Student: The target is a DUF1840 domain-containing protein from Comamonadaceae: MLYKFKSKVASDVIMLEPNGRQILALWGRTGEESLRKGILLAADMPVAISALEEAIAKEEAQRAQAALEAQEKGEDTTPTGVSLRQRATPLLDMARRSMAAGKDITWGV

The starting design is an 89-residue minibinder: DLEEAFEEAEEFLEEFMKEFKEEFEEWMKDFDKDKGLIVFFSFEVEGEEVDFIMYFYKNDDGFDYDSVYEKIRKKAKFLVKLAIKLKKK

How does it sit?

Tutor: It has no reliable placement on the target. All structures and binding effects here come from computation, not measurement.

Student: The first candidate has F20V in the binder's first helix, plus F41V and S42R in its first strand, none with established contacts. I'm deciding whether to order it: better or worse?

Tutor: Predicted binding is about the same, and the placement stays uncertain.

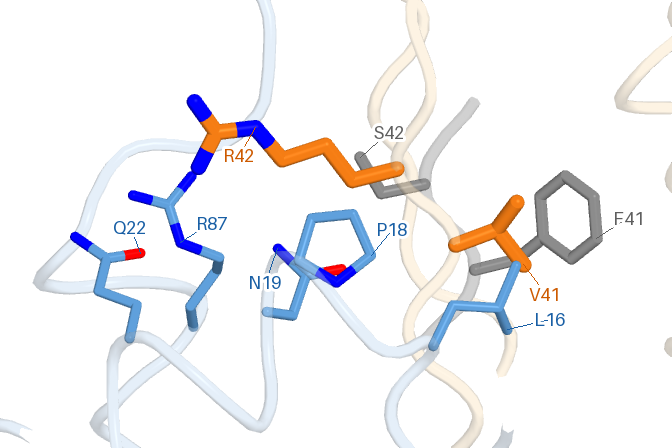
S42R and F41V near target Leu16, Asn19 and Arg87, with old side chains gray, new ones orange and target residues blue. Dashes in these pictures mark polar contacts in a single prediction; the discussion ignores those that don't recur across predictions.

Student: Briefly: F24Y and W27Y in that helix, with I38T in that strand, again without known partners?

Tutor: No appreciable predicted effect. These more polar side chains leave the binder unplaced.

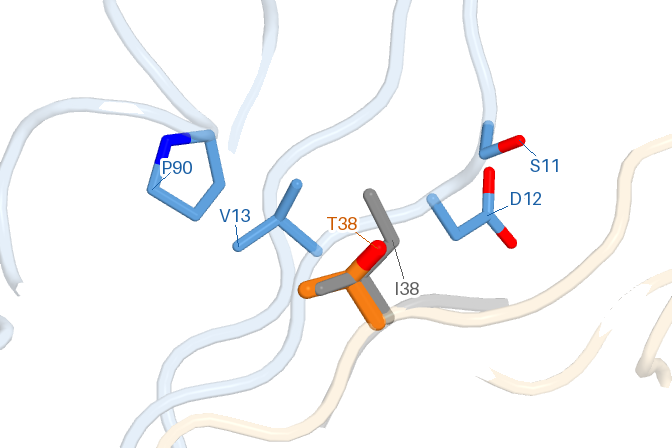
I38T near target Val13 and Pro90.

Student: Does I38L alone bind less or more avidly than the start?

Tutor: Less avidly, by prediction. Leucine suits strands less than β-branched isoleucine, but with neither design placed, contacts cannot explain it.

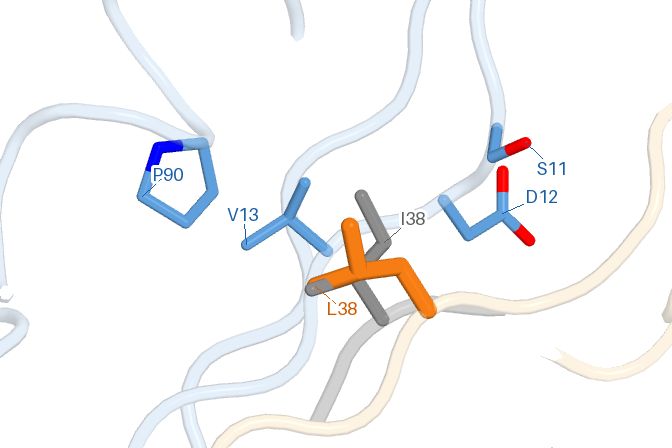
I38L near target Val13 and Pro90.

Student: Would you order F40Q in the first strand with I72A in the second helix, both still without defined contacts?

Tutor: Yes, predicted binding improves, making this the best design so far. A clear placement appears. Binder Gln40 pairs backbones with target Ile14, rests against Met15 and Arg87, and hydrogen-bonds to Asn19 and Arg87's backbone. Ala72 has no steady contact. Glutamine's amide plausibly suits this polar spot, though neither replacement is tested alone.

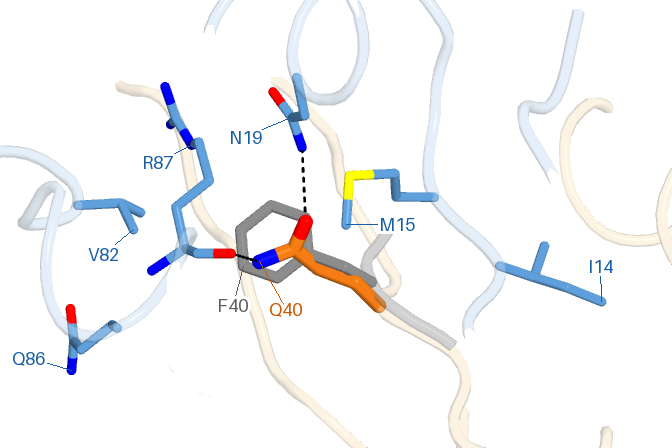
F40Q near target Ile14, Asn19 and Arg87.

Student: I38E and E49L, in brief? Binder Ile38 touches target Ser11, Val13 and Pro90 and pairs backbones with Asp12 and Ile14. Glu49, in the second strand, forms a salt bridge with target Arg87.

Tutor: They greatly impair predicted binding, and the placement dissolves. Putting charge against a nonpolar patch and removing a salt bridge could both contribute.

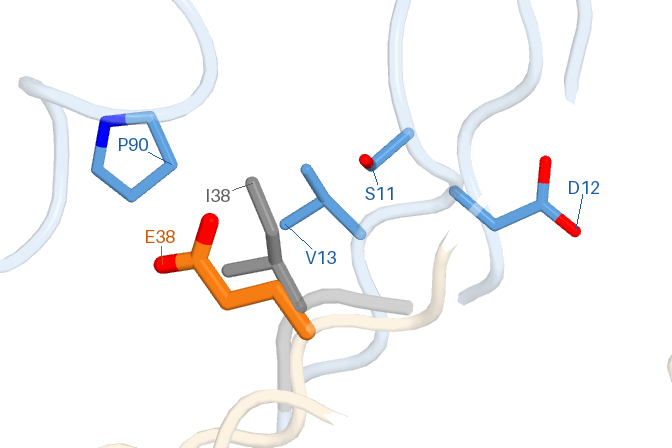
I38E near target Val13 and Pro90.

Student: Next come F16M, K35H, Q40H and D51S. Binder Phe16 touches target Leu2 and Leu16, loop residue Lys35 pairs with target Asp12, and Gln40 and Asp51 both engage target Asn19 and Arg87. Less or more avid?

Tutor: Less avid in the model, with no dependable placement. Two salt bridges and the amide's hydrogen bonds are disturbed together, so blame cannot be divided.

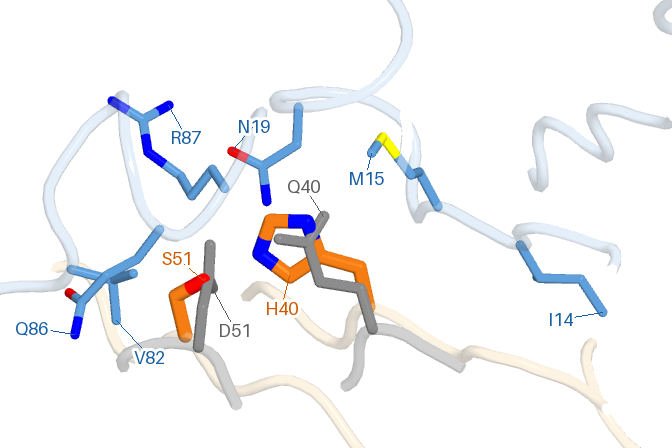
Q40H and D51S near target Asn19 and Arg87.

Student: Is E23I, W27Y, L37E and S42P worth ordering? Binder Glu23 pairs with target Lys4, Trp27 grazes Asp12, Leu37 lies against Asp12 and Ile14, and Ser42 meets Leu16 and Asn19.

Tutor: Predicted binding drops sharply, and the binder loses its position. Binder Glu37 may repel target Asp12, while proline, lacking a backbone NH, may disrupt the strand.

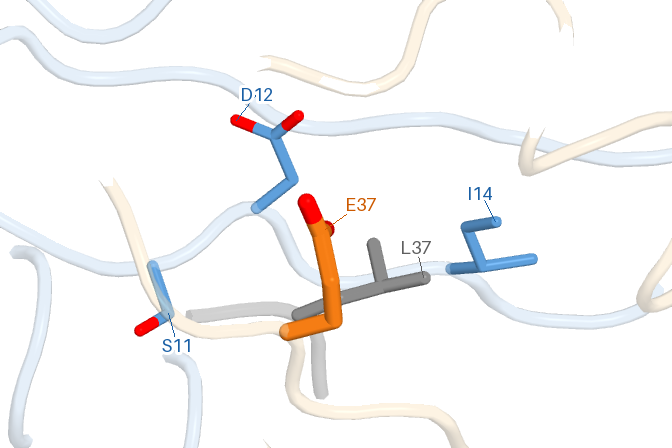
L37E near target Asp12 and Ile14.

Student: And I38T alone, at the position covering target Ser11, Val13 and Pro90?

Tutor: Essentially no predicted effect, so isoleucine stays. Threonine loses Ser11 but keeps the other two and the backbone pairing. Given the leucine and glutamate results, an uncharged, β-branched shape seems to be what matters.

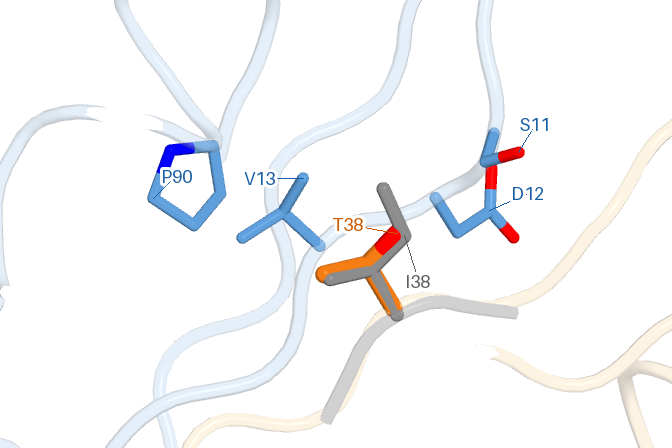
I38T near target Ser11, Val13 and Pro90.

Student: Binder Leu86, in the second helix, only brushes target Thr78. Is L86R less or more avid?

Tutor: More avid, by prediction, and it is carried forward. Binder Arg86 has no lasting contact, though Lys35 now leans on target Ala10. The contacts hardly explain the gain.

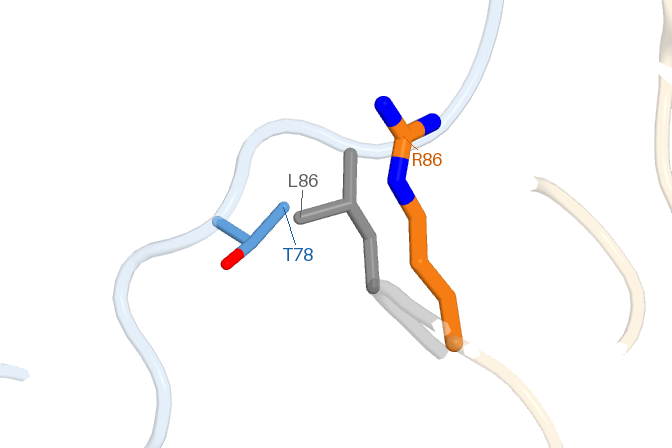
L86R near target Thr78.

Student: Should I order E19L, E23K, Q40R and I53M? Binder Glu19 hydrogen-bonds to the backbone of target Met1 and Leu2, Glu23 pairs with Lys4, Gln40 bonds to Asn19, and Ile53 touches Gln86 and Pro90.

Tutor: Predicted binding is far worse. Those hydrogen bonds and that salt bridge vanish, binder Arg40 shifts toward target Gln86 and Pro90, and Met53 only skims Pro90. The new positive charges probably clash with target Lys4 and Arg87.

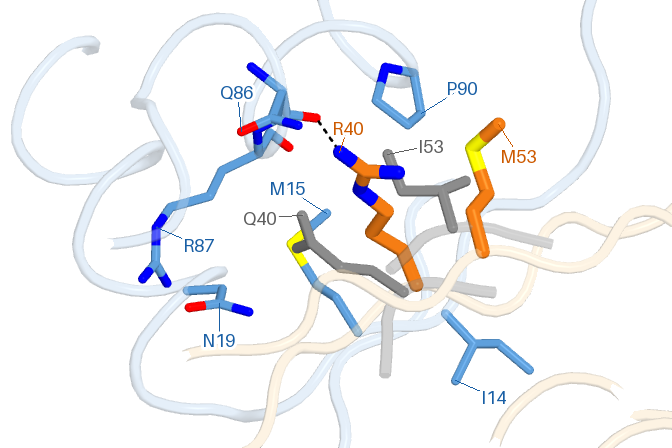
Q40R and I53M near target Gln86, Arg87 and Pro90.

Student: Briefly: F20L, E23D and W27R? Binder Phe20 and Glu23 touch target Ile14, Glu23 also pairs with Lys4, and Trp27 grazes Asp12.

Tutor: A large predicted loss, with no settled placement. Aspartate keeps the charge but may fall short of Lys4, and leucine may cover Ile14 less well.

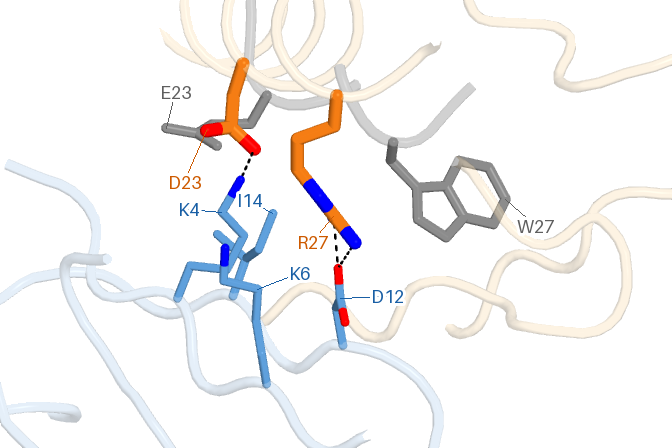
E23D and W27R near target Lys4 and Asp12.

Student: How avid is E23R, S42N, E49D and R86A? Binder Glu23 and Glu49 pair with target Lys4 and Arg87, Ser42 skims Leu16 and Asn19, and Arg86 is free.

Tutor: Less avid, as modelled. Both salt bridges go: binder Arg23 turns to target Leu2 and Val109, and the shorter Asp49 settles on Gly81 and Val82. Binder Asp30 picks up target Lys4, apparently without compensating.

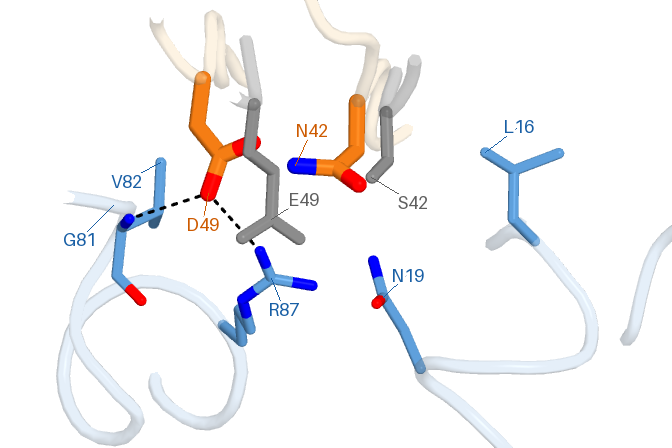
E49D and S42N near target Val82 and Arg87.

Student: Would you order V39L with Q40R? Binder Val39 brushes target Ile14, and Gln40 bonds to Asn19.

Tutor: No, predicted binding drops. Binder Leu39 meets Ile14 more fully, but Arg40 loses the Asn19 hydrogen bond and sits close to target Arg87. Repulsion is a likely cause.

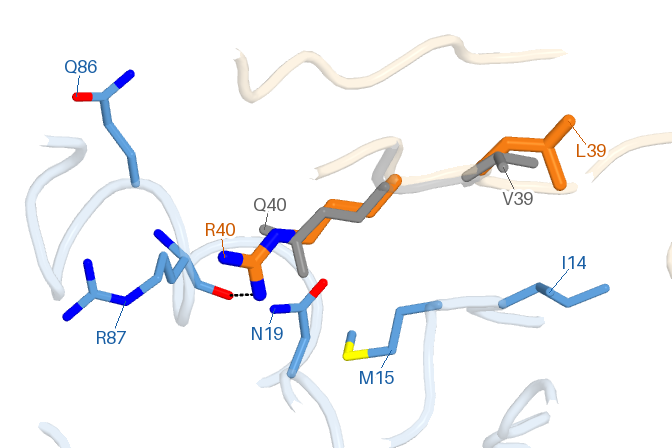
Q40R and V39L near target Ile14, Asn19 and Arg87.

Student: What about D30E, D51G and Y57D? In the binder's loops, Asp30 has no steady partner and Tyr57 grazes target Ser11. Asp51 touches target Val82 and pairs with Arg87.

Tutor: They improve predicted binding, and all are kept. Binder Glu30 reaches target Lys6, despite nearby Asp12, and Asp57 is free. Binder Gly51 and Glu49 form backbone bonds with target Thr80 and Gly81, though Gln40 lets go of Asn19. Glycine may let that target loop approach.

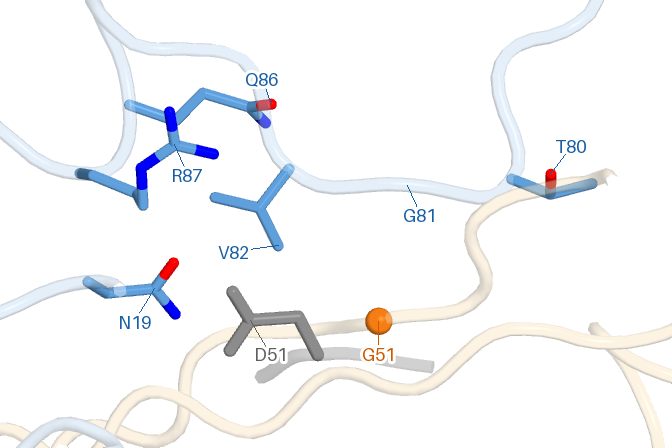
D51G near target Thr80, Gly81 and Arg87.

Student: Less or more avid with L37F, F41N, G51E and A83D? Binder Leu37 lies on target Asp12 and Ile14, Phe41 brushes Val82, and Gly51 and Ala83 meet Thr80.

Tutor: Much less avid in the prediction, and the placement is lost. Glutamate may crowd the space glycine opened, but any of the four could contribute.

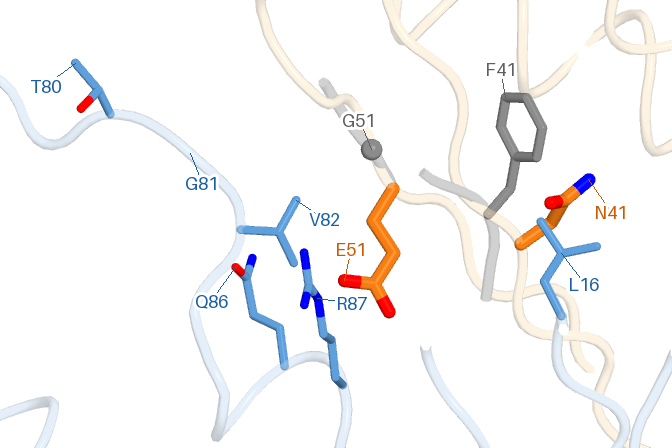
G51E and F41N near target Thr80 and Val82.

Student: Should I order I38T, I53T, Y65F and L82E? Binder Ile38 covers target Ser11, Val13 and Pro90, Ile53 touches Val82 and Gln86, Tyr65 is free, and Leu82 touches Thr78 and Thr80.

Tutor: Predicted binding improves, so this becomes the best design so far. Binder Thr38 keeps its strand pairing, Thr53 skims target Pro90, and Phe65 and Glu82 have no steady partners. Gln40 gains a bond to target Gln86's backbone. I38T was neutral alone, so the others may matter more.

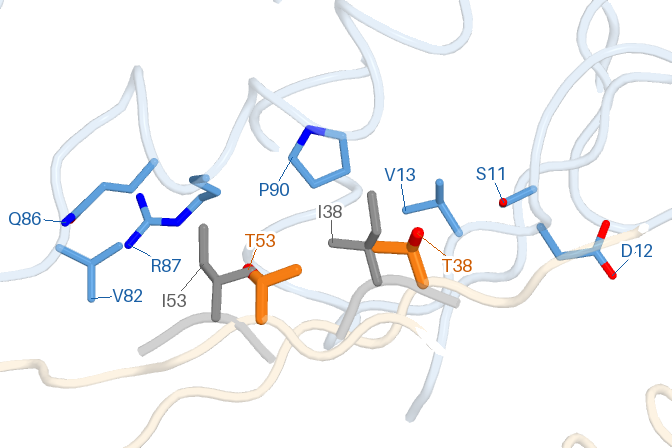
I38T and I53T near target Val13, Gln86 and Pro90.

Student: In short, S42E, V50I, Y55E and F63L? Binder Ser42 skims target Leu16 and Asn19, Val50 brushes Val82, Tyr55 touches Ser11, and Phe63 is free.

Tutor: They improve predicted binding and are kept. Binder Glu42 hydrogen-bonds to target Asn19, rests on Val82 and forms a salt bridge with Arg87. Ile50 still only brushes Val82, while Glu55 and Leu63 hold nothing steadily. Glu42 is the likeliest contributor, though it isn't isolated.

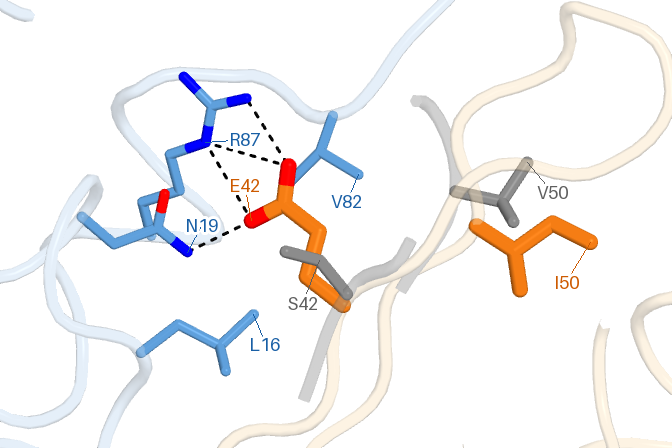
S42E and V50I near target Asn19, Val82 and Arg87.

Student: Which design is best overall?

Tutor: That last candidate, with a confident modelled interface and far better predicted binding than the start: DLEEAFEEAEEFLEEFMKEFKEEFEEWMKEFDKDKGLTVQFEFEVEGEEIGFTMEFDKNDDGLDFDSVYEKARKKAKFLVKEAIKRKKK

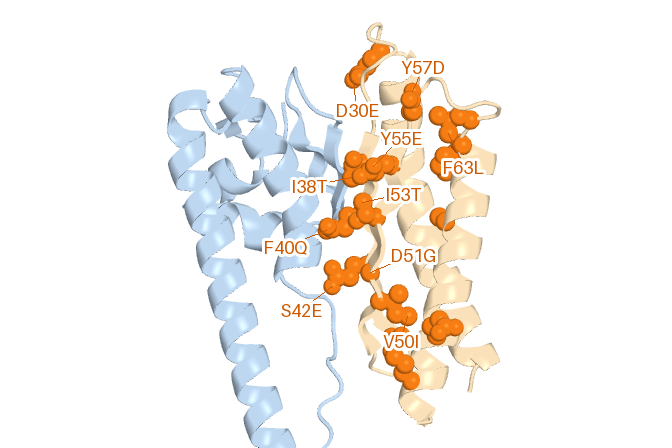
The final complex, with the target pale blue, the binder pale orange and side chains that differ from the start as orange spheres.

Student: What does this target want from a binder?

Tutor: The predictions favor a strand, binder positions 36 to 40, pairing backbones with target Asp12 and Ile14. It works with leucine at 37, isoleucine or threonine at 38, and glutamine at 40. Binder Phe16 and Phe20 cover target Leu2, Leu16 and Ile14, while Glu19 bonds to the backbone of the target's N-terminus.

They also favor complementary charges with enough reach: binder Glu23 and Glu26 for target Lys4, Glu30 for Lys6, Glu42 and Glu49 for Arg87, and Lys35 for Asp12. Glycine suits binder position 51.

Mostly on the evidence of combined replacements, they argue against positive charge at binder positions 23 and 40, acids at 37 and 38, proline at 42, and shortening Glu23 or Glu49.